The binder, a nanobody, covered a mostly helical surface and its adjoining loops on a PIN domain-containing protein from Alphaproteobacteria. Every structure and binding effect described here came from computation, not experiment.

Target sequence: MRRSWQKRADIMIAIDTNIVVRYLTGDHPEQSNRARSIVNEQPVFVAVTIALETEWVLRSAYGYSRFESASALRAFCGLPTVNVEDADCIAEALDLVEKSMDFGDALHLTRTAHCDGFVTFDRKLVKTAQAAGRRSVGEA

Starting nanobody: EVQLVESGGGLVQPGRSLTLSCAASGFIPSGSLVGWYRQAPGKQRELVAAIVDGRVDYADSVKGRFTISRDNAKNSIYLQMNSLRPEDTALYYCAAHDFIENEEYWGQGTQVTVSS

Modelled complex:
Amino acid sequence: MRRSWQKRADIMIAIDTNIVVRYLTGDHPEQSNRARSIVNEQPVFVAVTIALETEWVLRSAYGYSRFESASALRAFCGLPTVNVEDADCIAEALDLVEKSMDFGDALHLTRTAHCDGFVTFDRKLVKTAQAAGRRSVGEA
Amino acid sequence: EVQLVESGGGLVQPGRSLTLSCAASGFIPSGSLVGWYRQAPGKQRELVAAIVDGRVDYADSVKGRFTISRDNAKNSIYLQMNSLRPEDTALYYCAAHDFIENEEYWGQGTQVTVSS
């Protein structure tokens, strides 16, 4: 009897930054089609570091704004087959980007929320974080 | 299949206002980024204002002066530009980007010139 409610949890394929970028940009027709097949045909896993790198590649190599990169990444992470490491932290980090925070900084901040505070030399980060309601972020 | 047509550009004095309009002739799926970009002579094209599912963003240089809005019934996107400065002089493009289907649509652009 087939178990219709359960995916095969022991089959999950990790994907690297290039798979995600090809999926989102479509800039290489052959590889982009392969990326779509991989993502659509089985559960895939995106490590938090791959999410971080993807956002940076979209901005640095493809000229995306912070809002464009965050919107693209949010769309990808919402796909039914996509499983993301620290999904709650990434979602919160994407929300902070929409409030003008760099994604890398936002992700560092959300992944250290269990700490009593966050210290940085970056005055812009302190200002942005406090404007977003994160009082525990301070200047070194 | 999706065509975007901008209108409303022109020559204006500093401190004045303009409204840009973008009429879309086709379906733009939810989750798509719809926005206004601009390119000044000798500069790279930059995102000015965008909407995705009700979330909006603005370039720092236009915050508080420009407002993006969308009328789904008219399938149109608007950019209200207040307190215009010479630095806002550029060719303004309407664009839509469907990240999931890899579809990107651009208008032909409408020129905004802010000059005393």

Numbering runs sequentially along each chain, not by an antibody scheme, and all substitutions were in the binder. Initially, binder L33, A50, V52, R55 and D57 surrounded target F67, while framework Y37 and L47 met target E68. The binder's CDR3 reached target T25, R36 and the stretch from S71 to L79.

## Variant 1: position 99

Predicted affinity fell sharply from the starting design after F to Y at position 99. This CDR3 phenylalanine had rested against target S71 and A72, and the tyrosine version could not be placed reliably on the target. Tyrosine adds only a hydroxyl, so the site may have lacked room or a hydrogen-bond partner for it.

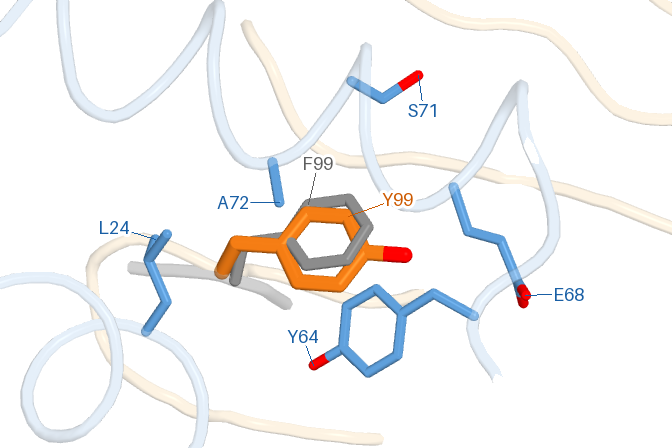
F to Y at position 99, with the old side chain in gray, the new one in orange, and target L24, Y64, E68, S71 and A72 in blue. The close-ups each come from a single predicted structure, whose polar contacts are dashed; the description keeps to bonds found in a majority of the models.

## Variant 2: position 56

Relative to the starting design, V to S at position 56 was predicted to bind about the same. Both side chains only grazed target F67 from CDR2, which may explain why polarity mattered so little. The valine stayed.

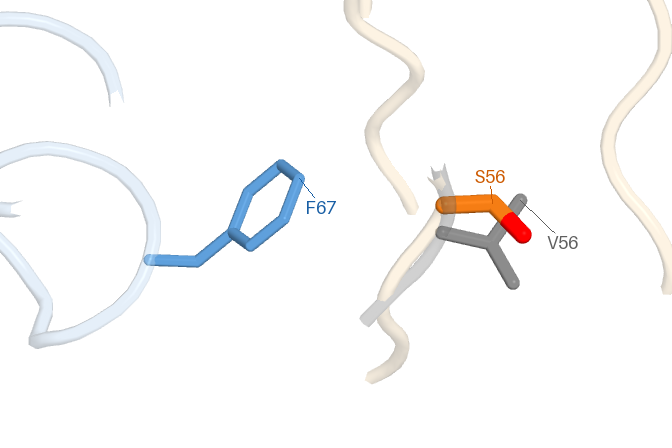
V to S at position 56, beside target F67.

## Variant 3: positions 55 and 97

The takeaway for R to Y at position 55 with H to D at position 97 was that modeled binding deteriorated greatly from the start. Binder R55 had lain against target F67 and R74 and formed a salt bridge with E98, whereas binder H97 only brushed target L24 and Y64. No dependable pose emerged. Losing the salt bridge was a plausible cause, but neither substitution was tested alone.

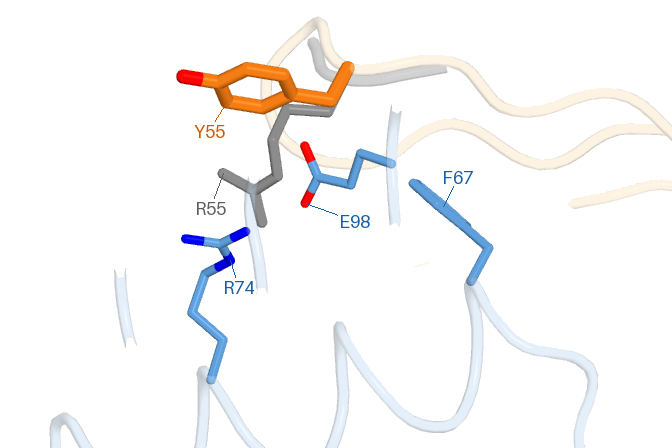
R to Y at position 55, overlaid on the earlier pose with target F67, R74 and E98.

## Variant 4: position 50

Compared with the start, A to G at position 50 came out better in the predictions and became the best design so far. The alanine had packed against target F67, while glycine hardly reached it. Lost contact does not itself explain a gain, though removing the methyl may have let the ring settle more comfortably among its other neighbors.

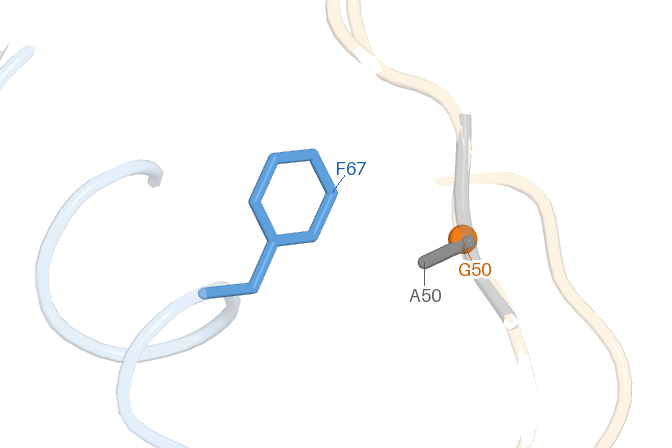
A to G at position 50, next to target F67.

## Variant 5: positions 99 and 100

Modeled here was F to Y at position 99 with I to V at position 100, which appeared to impair binding severely against the G50 design. Binder F99 had contacted target S71 and A72, while binder I100 covered target A75 and L79 and made a backbone hydrogen bond to R36. The variant had no convincing placement. Given variant 1, the tyrosine alone could have accounted for that.

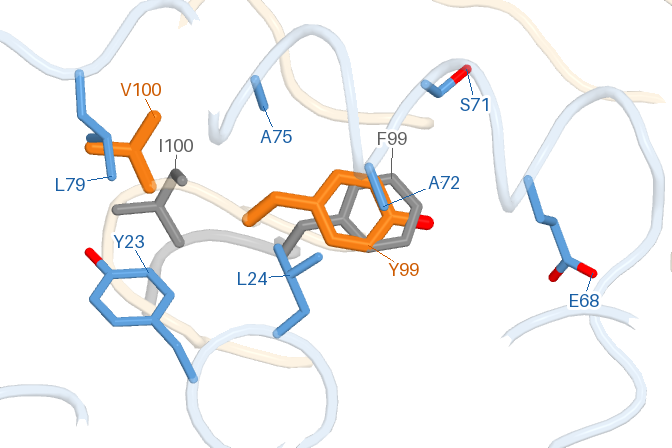
F to Y at position 99 and I to V at position 100, with target S71, A72, A75 and L79.

## Variant 6: position 57

After D to N at position 57, computed affinity dropped far below that of the best design so far. The CDR2 aspartate had leaned on target F67, and with asparagine the binding mode became uncertain. The two are nearly the same size, suggesting that charge or hydrogen bonding mattered, although the packing contact did not reveal how.

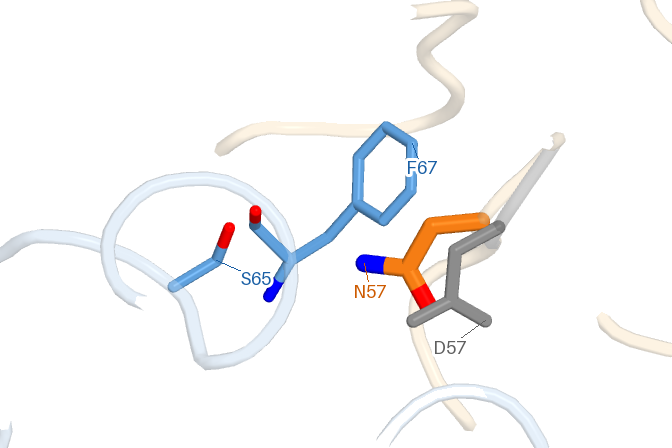
D to N at position 57, overlaid on the earlier pose with target S65 and F67.

## Variant 7: position 100

Relative to the best design so far, I to L at position 100 was predicted to bind better, and it was carried forward with G50. Leucine kept the backbone hydrogen bond to target R36 and the packing against A75 and L79. Elsewhere, binder F99 gained contact with target Y64 and E68, while binder R55 came away from target F67. Moving the side chain's branch farther from the backbone may have helped CDR3 seat itself.

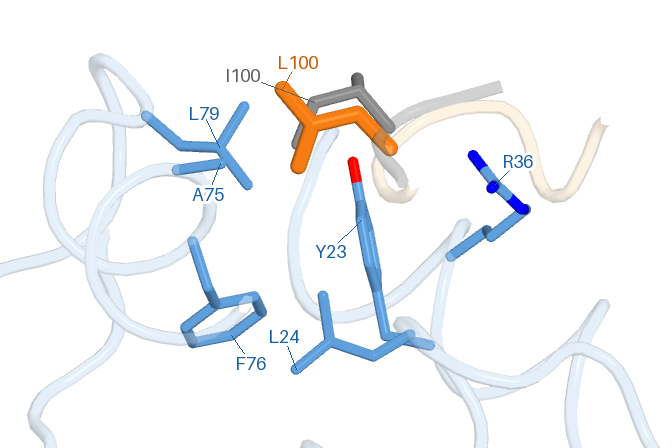
I to L at position 100, among target R36, A75, F76 and L79.

## Variant 8: positions 55 and 57

For R to D at position 55 with D to N at position 57, the upshot was much poorer predicted binding than the best design so far. Binder R55 had paired with target E98, and binder D57 had touched target F67. No trustworthy complex resulted. An aspartate facing E98 would be expected to repel it, but the asparagine had already been damaging alone.

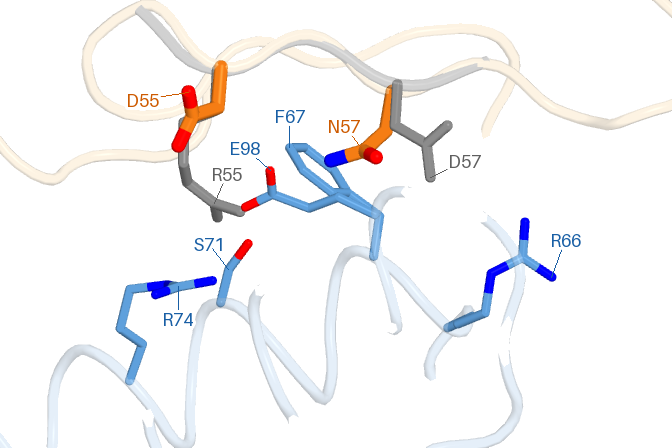
R to D at position 55 and D to N at position 57, overlaid on the earlier pose with target F67, R74 and E98.

## Variant 9: position 33

Set against the best design so far, L to V at position 33 was computed to bind worse. This CDR1 leucine had spanned target F67 and E68, whereas valine touched only F67. The shorter side chain probably lacked the reach to cover both.

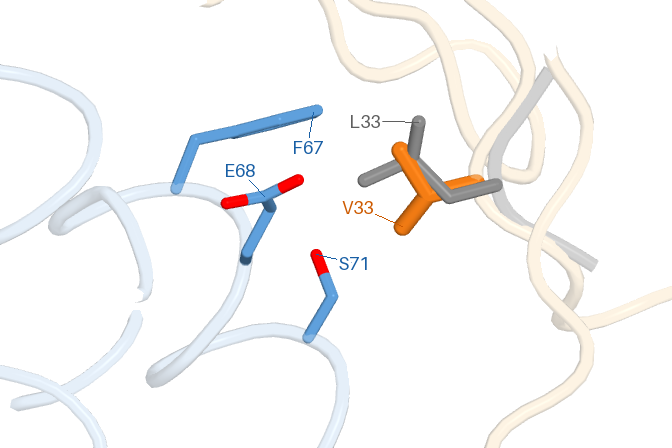
L to V at position 33, with target F67, E68 and S71.

## Variant 10: position 100

This model carried L to V at position 100, which appeared to weaken binding greatly against the best design so far. Valine retained the backbone hydrogen bond to target R36 and contact with L79, but lost A75. Binder F99 also left target E68, and binder N102 lost hydrogen bonds to target R36 and the L24 backbone. Underfilling one hydrophobic spot seemed to loosen the surrounding loop.

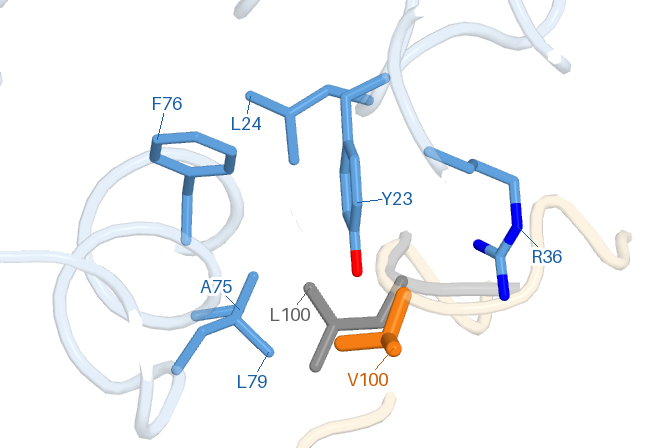
L to V at position 100, among target L24, R36, A75 and L79.

## Variant 11: positions 33 and 99

With L to K at position 33 and F to Y at position 99, expected affinity decreased steeply from the best design so far. Binder L33 had covered target F67 and E68, and binder F99 had fitted among target Y64, E68, S71 and A72. The variant could not be positioned with confidence. Because the tyrosine had been harmful alone, the lysine's own effect remained unknown.

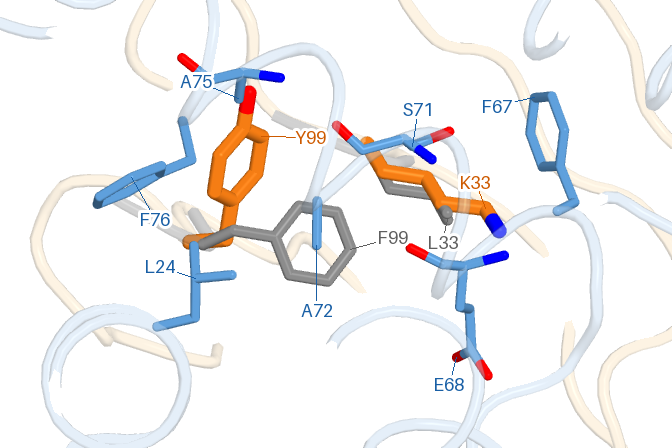
L to K at position 33 and F to Y at position 99, overlaid on the earlier pose with target F67, E68, S71 and A72.

## Variant 12: positions 55 and 56

Next to the best design so far, R to N at position 55 with V to I at position 56 was predicted to bind far worse. No reliable arrangement was found. Asparagine is short and neutral, so it could not replace the arginine's salt bridge to target E98. That seemed the likelier cause, since binder position 56 only skimmed target F67 and had tolerated serine, though a bulkier isoleucine might also have interfered.

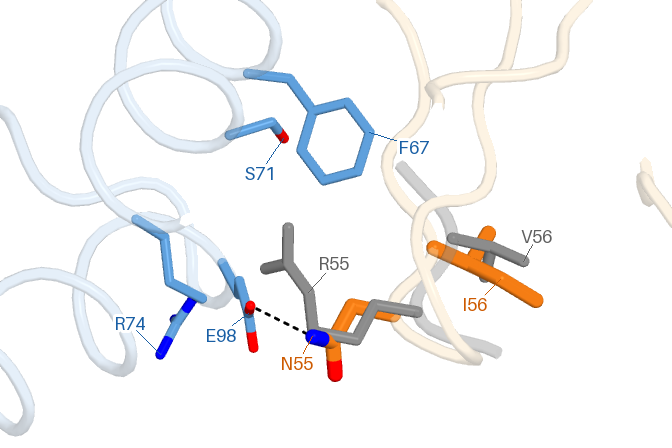
R to N at position 55 and V to I at position 56, with target F67, R74 and E98.

## Variant 13: positions 55 and 101

The result for R to K at position 55 with E to D at position 101 was that modeled binding deteriorated badly from the best design so far. Both charges were preserved, yet the pose was unresolved. Binder E101 by now made only marginal contact with target R36, so the arginine's reach and broad guanidinium group against target R74 and E98 were perhaps the greater loss.

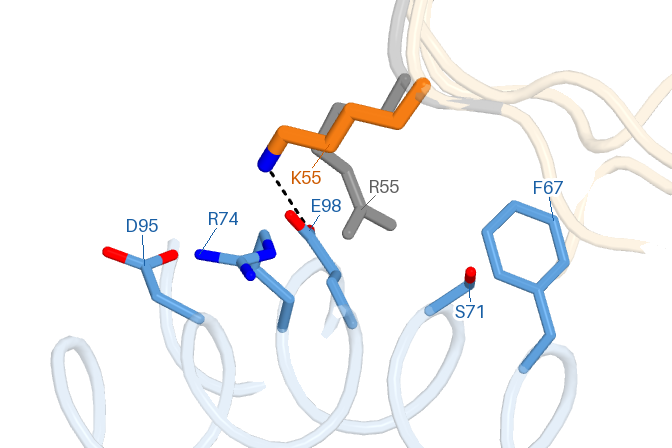
R to K at position 55, with target F67, R74, D95 and E98.

## Variant 14: positions 97 and 101

Against the best design so far, H to R at position 97 with E to Q at position 101 gave better predicted binding, and both were kept. Binder H97 had no consistent partner, whereas arginine formed a salt bridge with target E68. Glutamine, like the glutamate before it, scarcely met target R36. The new charge pair was the more evident explanation, but the two contributions were not separated.

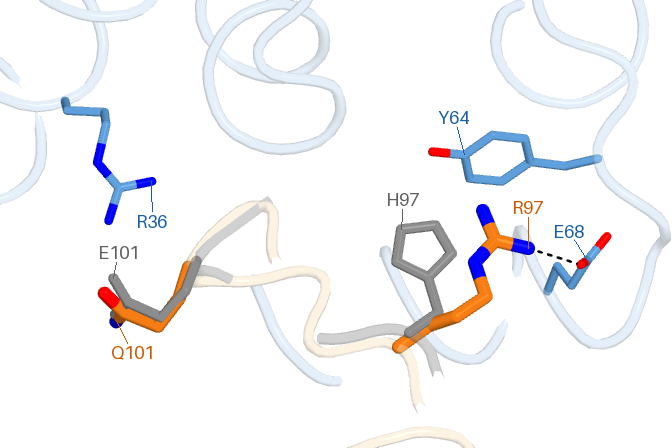
H to R at position 97 and E to Q at position 101, with target R36, Y64 and E68.

## Variant 15: positions 33 and 55

When modeled together, L to N at position 33 and R to K at position 55 appeared to impair binding heavily relative to the best design so far. Both original residues had packed against target F67, with the leucine also meeting target E68 and the arginine target R74 and E98. The variant yielded no credible pose. Thinner packing around F67 or poorer pairing with E98 could have been responsible.

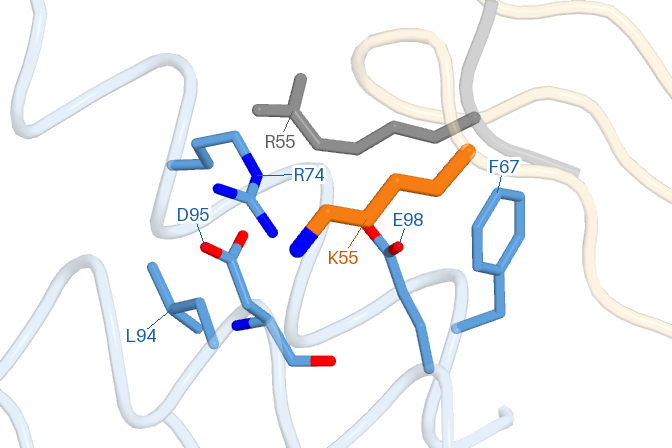
R to K at position 55, overlaid on the earlier pose with target F67, R74 and E98.

## Variant 16: positions 99 and 102

Following F to I at position 99 and N to Y at position 102, predicted affinity was far lower than for the best design so far. Isoleucine held target S71 and A72 but lost Y64 and E68. Tyrosine kept the asparagine's hydrogen bonds to target R36 and the Y23 backbone, lost the one to L24, and added packing from Y23 to G26 and on R36. The smaller footprint at binder position 99 may have outweighed that packing, or the tyrosine may itself have fitted poorly.

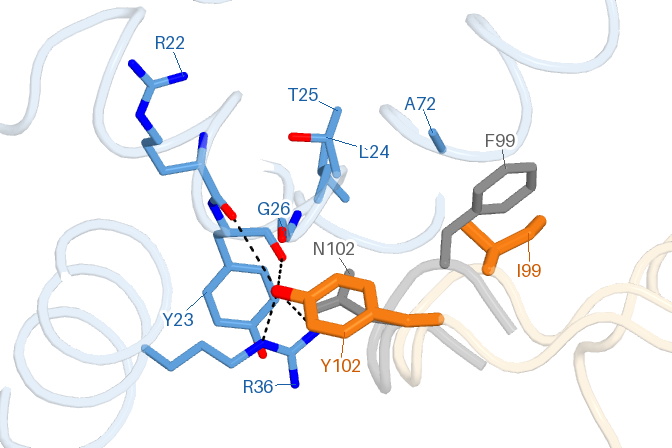
F to I at position 99 and N to Y at position 102, with target Y23, L24, T25, R36 and A72.

## The best design and what the predictions favored

The best design overall was variant 14, predicted to bind far better than the start, with a confidently modeled interface. It carried A to G at position 50, H to R at position 97, I to L at position 100 and E to Q at position 101.

Final sequence: EVQLVESGGGLVQPGRSLTLSCAASGFIPSGSLVGWYRQAPGKQRELVAGIVDGRVDYADSVKGRFTISRDNAKNSIYLQMNSLRPEDTALYYCAARDFLQNEEYWGQGTQVTVSS

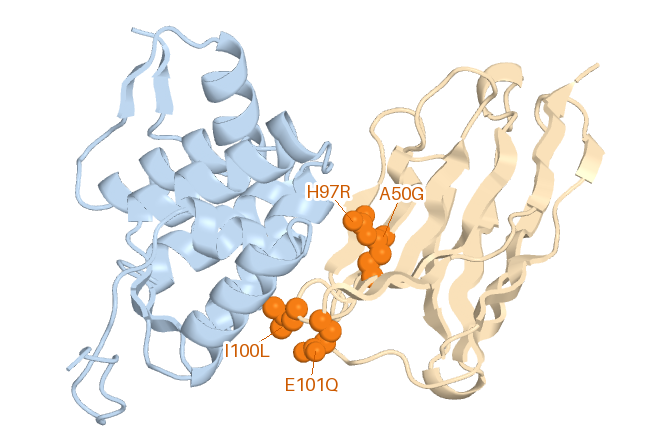
The final complex, with the target in pale blue, the binder in pale orange and side chains that differ from the start as orange spheres.

Around target F67, the predictions favored hydrophobic packing from binder L33, L47 and V52, with glycine at 50 and aspartate at 57. They also favored arginines at binder positions 55 and 97, facing target E98 and E68 respectively, although both positions were changed only in pairs. Binder Y37 and K63 supplied hydrogen bonds to target E68 and S100 but were never varied.

In CDR3, the preferred arrangement had phenylalanine at 99, leucine at 100 covering target A75 and L79, and asparagine at 102 hydrogen bonding to target R36 and the Y23 and L24 backbone. Binder positions 56 and 101 looked peripheral. The predictions argued against tyrosine at 99, valine at 33 or 100, asparagine at 57, and every tested combination that removed binder R55, however conservative it looked.